Interviewer: The target is a Halobacterial output domain-containing protein from Halogeometricum: MSNDTTTADSNAVPTNEPPRERLLHEIVSRVAEANDCGVFDLRPVSEVVDPEALEALLIASNTTMTVTFAYEGGLVRVSEAGVEFEFELD

The starting binder is a nanobody: QVKLEESGGGLVQAGGSLRLSCAASGRDIEYWEMGWFRQTPGKERELVAAILGDGSSTHYADSVKGRFTISRDNAKSTVYLQMNSLKPEDTAVYYCAARPLEDSRNYWGPGTQVTVSS

This is the structural model for those sequences.
């Protein structure tokens, strides 16, 4: 597999993409990769978590935050360290 | 409202190349998820390629990996599909699709026919 879907360990400043959009892109990219599908095959992430609230907790917060939510058969864990996704068993 | 319009389809010999374009108007599609689907008669639309809004992540159907490349030019509000080494099996109507991450709505273009002759 040669698709580069991982930029999570970089705080890339040069992009014009707003932090909220970058966070959402990383979430859907990780989940789509884990499900071996394209992002259009996923339920829209905005139907699962409020993007504005997620940004407020993770990007604007003065303390370390970790947010976990269910999405597409697993759990998404988001923190300053990046985005993780693990399927739920049963 | 966003309006998507595909172009660049047509008739091509097997082994040839085509580049499809999808132009968006009405709204700024910067940072939207964009993709290409295709459909043959009697079958459901299938994903061909997808690209995230900043271009950082791409996904391809197994049947087109190594032959097709999706790209985007946000300044022109345009997404491209470069199709190389075309096969008769690639014959289909190709549709551009767009979805903003903060909204649940999907937008579709009317489609462009690609015909690959043997």
């Amino acid at each position: 597999m040669s698709n580069d879907t991982t930029t999570a360990d970089s705080n890339a400043v040069p992009t014009n993409e707003p932090p909220r959009e970058r966070l959402l892109h990383e979430i859907v990219s990780r989940v789509a990769e884990a499900n071996d599908c394209g992002v259009f095959d996923l339920r829209p992430v905005s139907e699962v978590v409020d993007p504005e609230a997620l940004e407020a907790l993770l990007i604007a917060s003065n303390t370390t935050m970790t947010v976990t939510f269910a999405y597409e058969g697993g759990l998404v864990r988001v923190s300053e360290a990046g985005v993780e996704f693990e399927f739920e068993l049963d | 409202q966003v309006k998507l319009e595909e172009s660049g389809g047509g008739l091509v010999q097997a082994g040839g190349s085509l580049r499809l374009s999808c132009a968006a108007s009405g709204r700024d599609i910067e940072y939207w998820e964009m993709g290409w689907f295709r459909q043959t008669p009697g079958k459901e639309r299938e994903l061909v390629a997808a690209i995230l809004g900043d271009g950082s992540s791409t996904h391809y159907a197994d049947s087109v990996k190594g032959r097709f490349t999706i790209s985007r030019d946000n300044a022109k509000s345009t997404v491209y599909l470069q199709m190389n080494s075309l096969k008769p099996e690639d014959t289909a109507v190709y549709y551009c699709a767009a979805r903003p991450l903060e909204d649940s709505r999907n937008y579709w273009g009317p489609g462009t026919q690609v015909t690959v002759s043997s």

Where is the site?

Designer: It spans the target's loop from Thr15 to Pro18, helical residues from Arg20 to Glu33, and the loops and helices from Gly38 to Pro51. Numbering is sequential along each chain, with no antibody scheme. Every structure and outcome here is a computed prediction, not a laboratory measurement. The starting nanobody has no reliable pose, so its residues' contacts are unknown.

Interviewer: So if I introduce Tyr31Ile, Ser56Met and Leu101Arg, one in each of the binder's CDR loops, does binding go down?

Designer: Yes, it is predicted to drop. No pose emerges to explain why, and the starting nanobody remains the parent sequence.

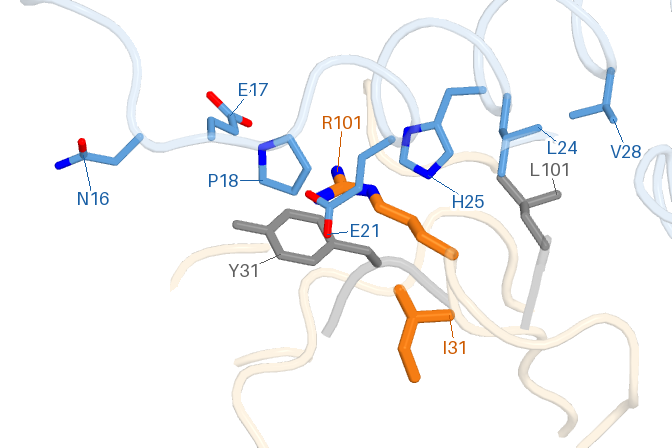
Leu101Arg and Tyr31Ile with target Glu17, Leu24 and His25; close-ups show old side chains in gray, new ones in orange and target residues in blue. These views use one predicted model apiece and draw its polar contacts as dashes; the description keeps to bonds found in a majority of the models.

Interviewer: How would you describe the impact of Tyr31Met and Glu33Asp, both in CDR1?

Designer: Negative, the prediction says. The pair removes an aromatic ring and shortens an acid, but neither mutation can be singled out. Both are dropped.

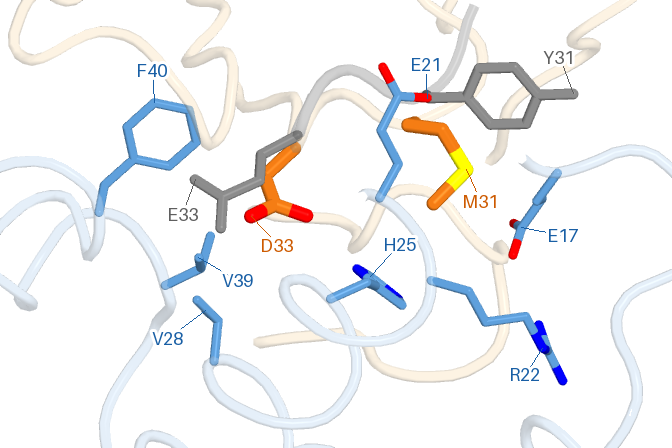
Tyr31Met and Glu33Asp with target His25, Val39 and Phe40.

Interviewer: Is binding diminished in the Pro100Gly, Glu102Asp variant of CDR3?

Designer: No, predicted binding is undiminished, but no better. A more flexible backbone and a shorter acid leave the pose unresolved, so the parent sequence stays.

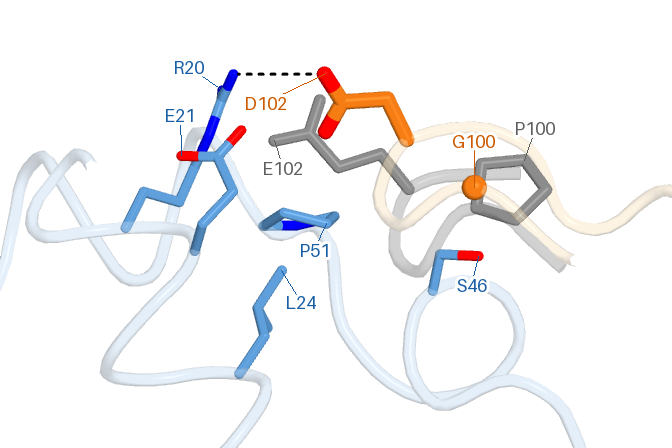
Glu102Asp and Pro100Gly with target Arg20, Glu21 and Leu24.

Interviewer: If I introduce Leu101Val alone, does binding go down?

Designer: No, it holds steady in the prediction. The smaller hydrophobic side chain brings no clear pose and isn't kept.

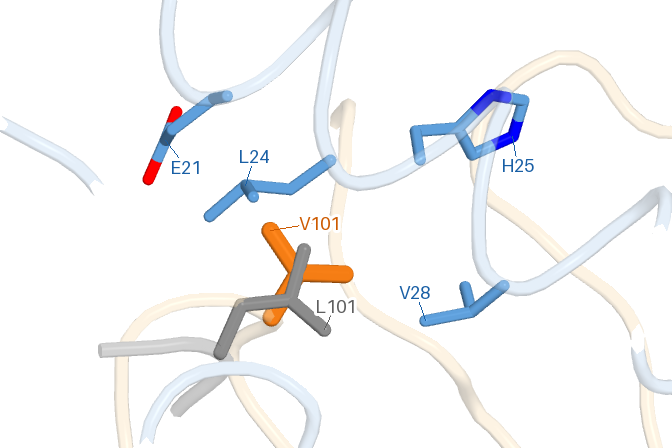
Leu101Val with target Leu24, His25 and Val28.

Interviewer: What is the impact of Glu102Val, Ser104Trp and Arg105Thr?

Designer: Negligible, as modelled. CDR3 loses two charges and gains a large ring, yet placement stays uncertain. None carries forward.

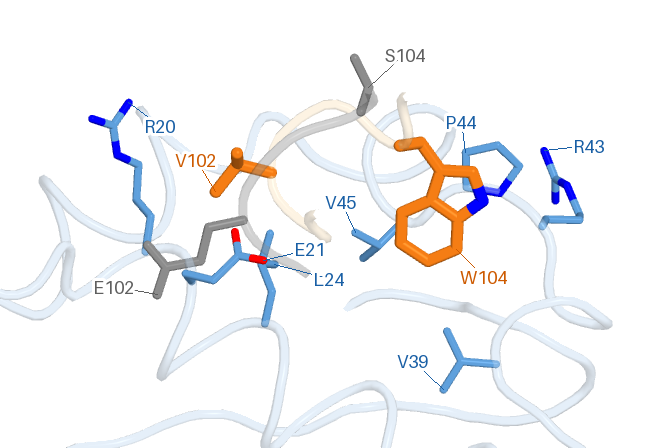
Ser104Trp and Glu102Val with target Arg20, Arg43 and Pro44, the old binder overlaid on the new pose.

Interviewer: Is binding diminished with Leu52Val in CDR2, plus Leu101Ile and Glu102Asp?

Designer: No, it is predicted to be about the same. These conservative swaps preserve hydrophobicity and charge, settle no pose, and are set aside.

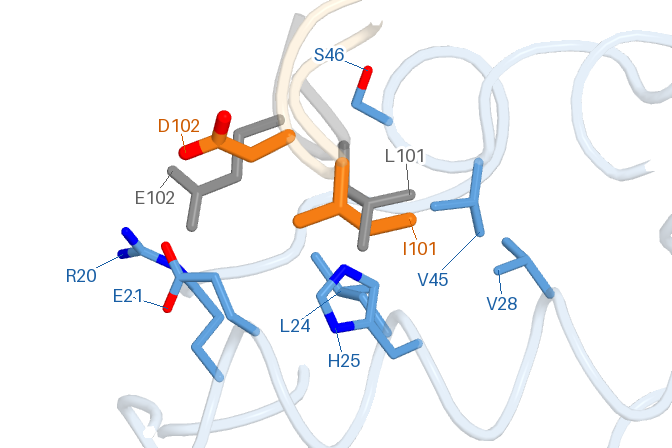
Leu101Ile and Glu102Asp with target Arg20, Leu24 and His25.

Interviewer: Does Asn106Ile, in CDR3, send binding down?

Designer: No, computed binding holds level. Trading the polar amide for a hydrocarbon doesn't anchor the nanobody, so the parent sequence stands.

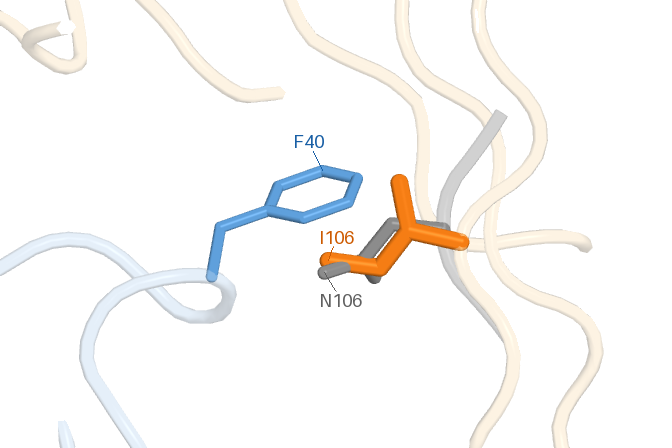
Asn106Ile with target Phe40.

Interviewer: How would you describe the effect of Asp28Thr in CDR1 with Glu102Asp?

Designer: Negligible, by prediction. The binder sheds a negative charge but still finds no definite position. Neither mutation is kept.

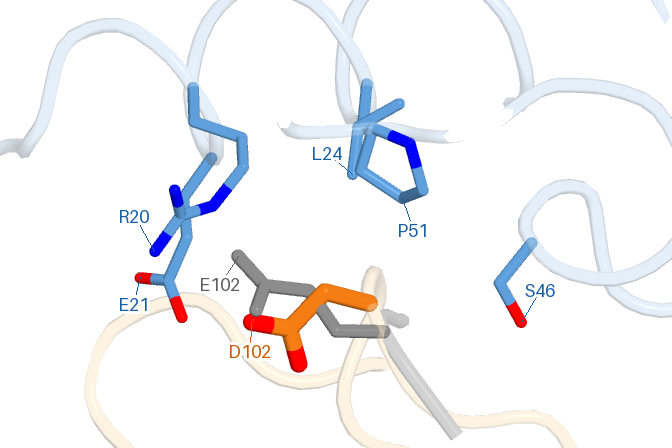
Glu102Asp with target Arg20, Glu21 and Ser46.

Interviewer: Is binding diminished with Gly35Asp in CDR1 and Ser57Gly in CDR2?

Designer: Yes, predicted binding is diminished, and both are discarded. Aspartate may fit poorly where there was no side chain, but no dependable pose supports that guess.

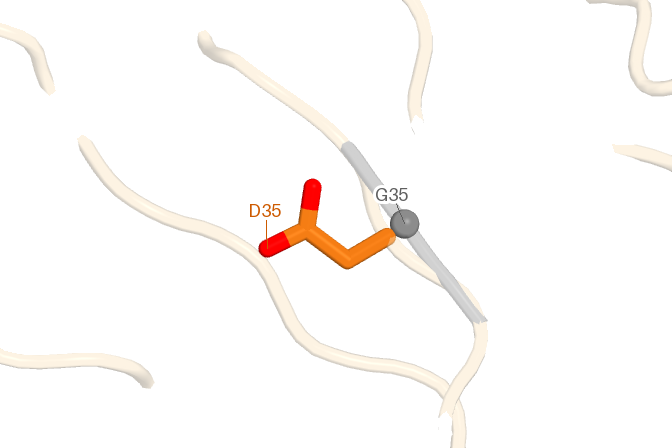
Gly35Asp, with the old binder overlaid on the new pose and no target residue near enough to draw.

Interviewer: If I introduce Tyr31Gln, His59Ser and Ser104Ile, does binding go down?

Designer: Yes, it is expected to drop, again without a clear pose, and they are left behind. Each round replacing Tyr31 has fared worse, though other mutations always came along.

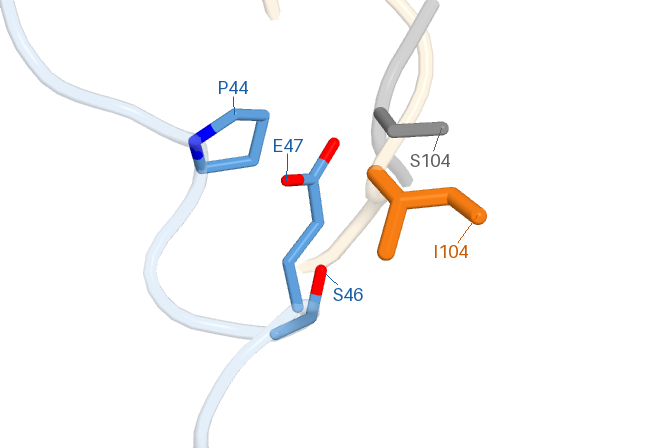
Ser104Ile with target Pro44, Ser46 and Glu47.

Interviewer: How would you describe the impact of Glu33Met, in CDR1?

Designer: Strongly positive, the prediction says, and this becomes the parent sequence. A defined pose appears, with binder Met33 against target Val39 and Phe40. Burying an acid on that hydrophobic patch would cost it its water shell, whereas methionine is nonpolar and flexible enough to fit. That could also be why the earlier aspartate variant offered no help.

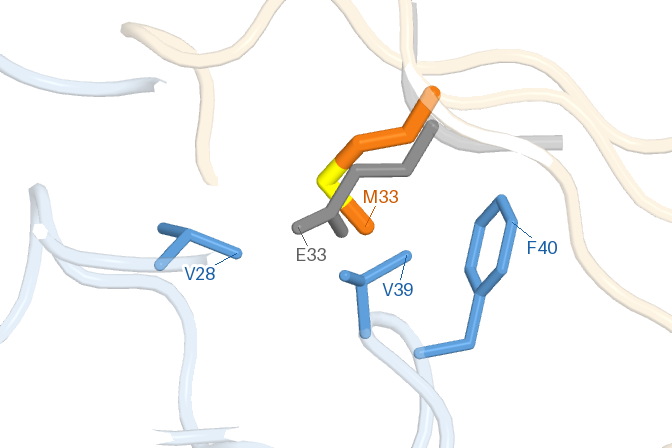
Glu33Met with target Val28, Val39 and Phe40.

Interviewer: Next come Leu101Val, Glu102Asp and Asn106Ile. Leu101 lies against target Leu24, His25 and Val28, and Asn106 against Phe40. Glu102 forms a salt bridge with target Arg20, sits near Glu21, touches Leu24 and hydrogen-bonds through its backbone to Ser46. Is binding diminished?

Designer: No, predicted binding is enhanced, and all three join the parent sequence. Val101 keeps the same partners. Asp102 retains the salt bridge and the like-charged neighbour, but loses target Leu24 and Ser46. Ile106 offers target Phe40 a nonpolar surface, plausibly a better match than an amide. Elsewhere, binder Tyr31 gains a backbone hydrogen bond to target His25. No single mutation earns the credit, but changes that did little before may matter once Met33 anchors the pose.

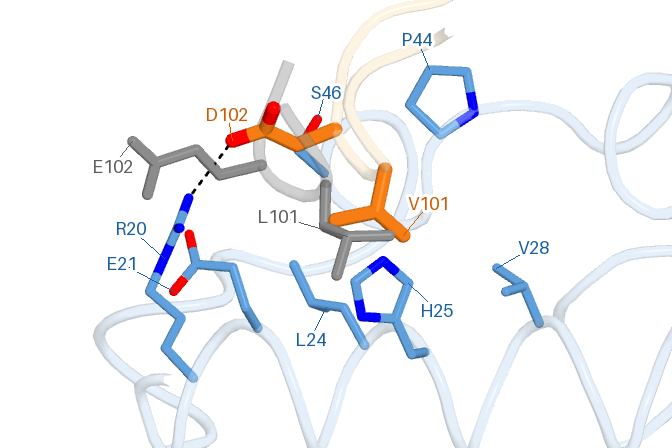
Leu101Val and Glu102Asp with target Arg20, Leu24, His25 and Val28.

Interviewer: Tyr31 also rests on target Asn16, Glu17 and Pro18, and hydrogen-bonds to Glu17's backbone. Binder Asp54's backbone bonds to that same glutamate, despite their like charges, and Ser104 touches target Pro44. If I introduce Tyr31Phe, Asp54Pro and Ser104Asp, does binding go down?

Designer: Yes, it drops sharply in the prediction, so none stays. Both hydrogen bonds to target Glu17 vanish: phenylalanine lacks the hydroxyl, and proline has no backbone NH. Asp104 also puts negative charge near target Glu47. Any of these could contribute.

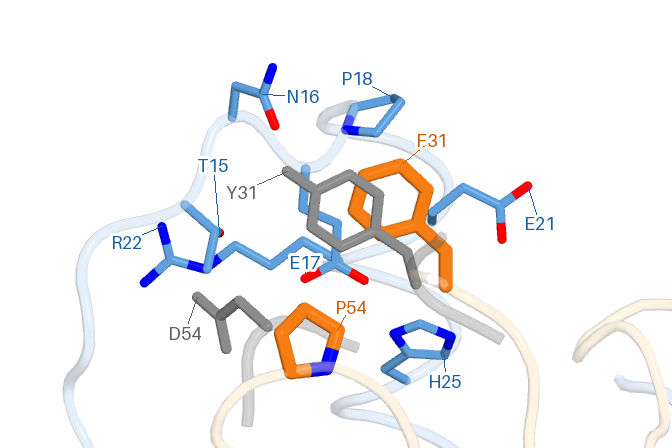
Tyr31Phe and Asp54Pro with target Asn16, Glu17 and Pro18.

Interviewer: What is the impact of Tyr31His, Gly35Ser and Ser104Glu? Tyr31 and Ser104 start with those same contacts, and Gly35 only grazes target Phe40.

Designer: Strongly negative, as modelled, and they are rejected. The pose is no longer dependable, so I can only speculate: histidine may not reach as tyrosine does, serine may crowd target Phe40, and another acid may repel target Glu47.

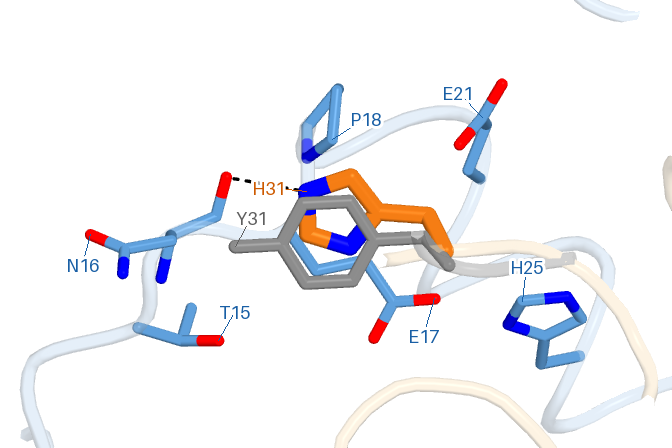
Tyr31His with target Glu17, Pro18 and His25.

Interviewer: Ser57 just brushes target Ser29, and Ser104 sits on target Pro44. Is binding diminished with Ser57Ile and Ser104Tyr?

Designer: Yes, predicted binding is diminished, and the parent sequence stays. Ile57 meets target Ser29 and Glu33, while Tyr104 adds Arg43 and a hydrogen bond to Glu47. But the pose shifts, moving binder Tyr31 off target Asn16, Pro18 and the Glu17 backbone toward Glu21 and Arg22. The new contacts may not repay that loss.

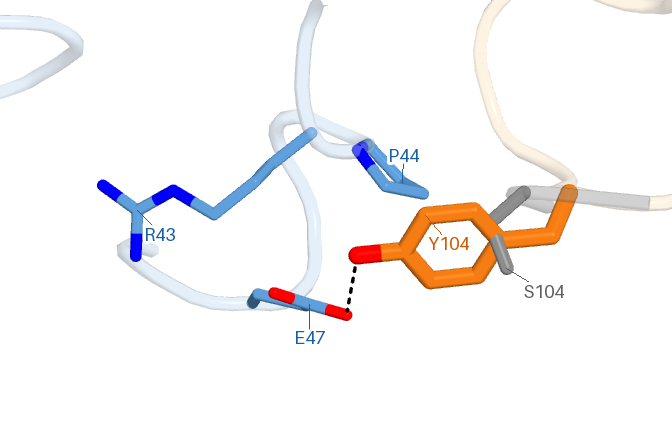
Ser104Tyr with target Arg43, Pro44 and Glu47.

Interviewer: Val101 lies on target Leu24, His25 and Val28; Asp103 skims target Pro44, which Ser104 touches. If I introduce Val101Ile, Asp103Gly and Ser104Tyr, does binding go down?

Designer: Yes, it is predicted to drop, so they aren't kept. All three positions keep their partners, while binder His59 loses target Glu33. The contacts don't really explain this decline.

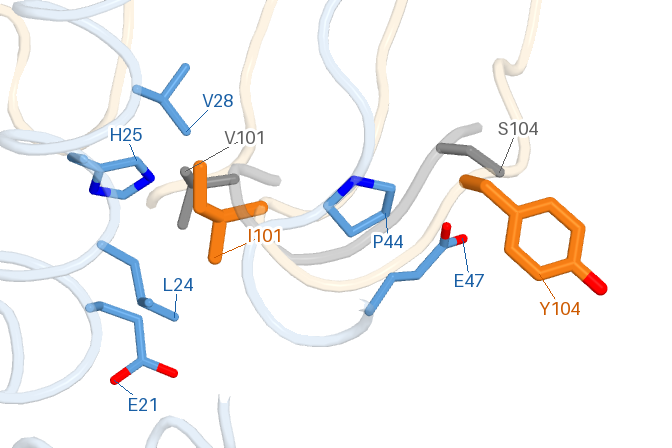
Val101Ile and Ser104Tyr with target Leu24, His25 and Pro44.

Interviewer: How would you describe the impact of Ser57Ile alone, given the serine's faint contact with target Ser29?

Designer: Negative, by prediction, so it isn't adopted. Ile57 again meets target Ser29 and Glu33, the pose shifts, and binder Tyr31 loses the same loop contacts. Isoleucine is enough to cause that displacement in this parent sequence, perhaps because its bulk tilts the nanobody.

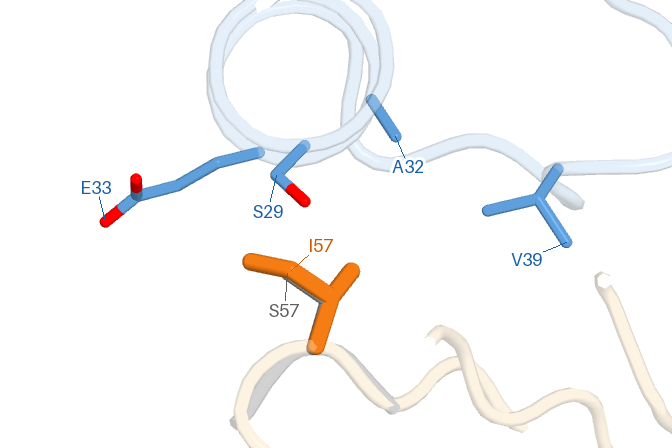
Ser57Ile with target Ser29, Ala32 and Glu33, the old binder overlaid on the new pose.

Interviewer: Is binding diminished with Ser57Ile plus Pro100Gly? Ser57 starts with that faint contact, and Pro100 has no consistent partner on the target.

Designer: No, predicted binding is enhanced, and both are kept. Ile57 now lies against target His25 and Glu26, and binder Tyr31 stays on the loop, although Val101 loses target Val28. Gly100 has no consistent contact either, yet it alone separates this round from the previous one. Its flexibility may let CDR3 adjust so that the isoleucine fits.

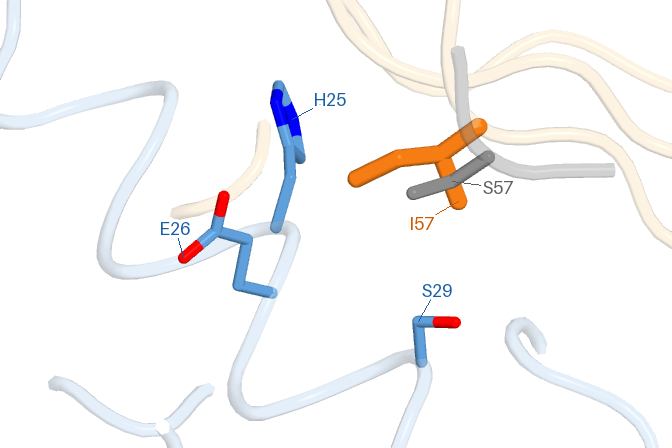
Ser57Ile with target His25, Glu26 and Ser29.

Interviewer: Which design is best overall?

Designer: That one, with Glu33Met, Ser57Ile, Pro100Gly, Leu101Val, Glu102Asp and Asn106Ile. It has a confidently modelled interface and is predicted to bind far better than the start: QVKLEESGGGLVQAGGSLRLSCAASGRDIEYWMMGWFRQTPGKERELVAAILGDGSITHYADSVKGRFTISRDNAKSTVYLQMNSLKPEDTAVYYCAARGVDDSRIYWGPGTQVTVSS

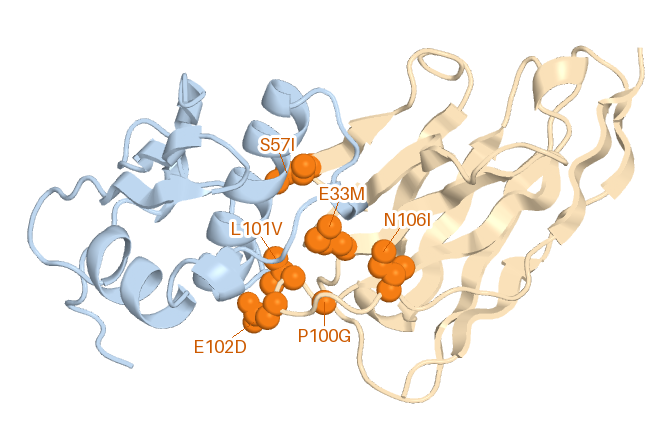
The final complex, with the target pale blue, the binder pale orange and side chains that differ from the start as orange spheres.

Interviewer: What does this target want from a binder?

Designer: Above all, the predictions favor a nonpolar side chain at binder position 33, against target Val39 and Phe40. Binder Phe37, Leu47, Ala97 and Ile106 also surround Phe40, while Arg99 hydrogen-bonds to the target backbone there. Hydrophobic Leu52, Ile57 and Val101 gather around target His25, with Ile57 favored only alongside Gly100.

The predictions also favor keeping Tyr31 on the target's Asn16 to Pro18 loop. Binder Asp54 and Asp102 form salt bridges with target Arg22 and Arg20, respectively, and binder His59 hydrogen-bonds to target Ser29.

They argue against an acid at binder position 33 and against bulk that displaces Tyr31. More tentatively, since these were only changed in combination, they disfavor replacing Tyr31 or Gly35, proline at 54, and an acid or tyrosine at 104.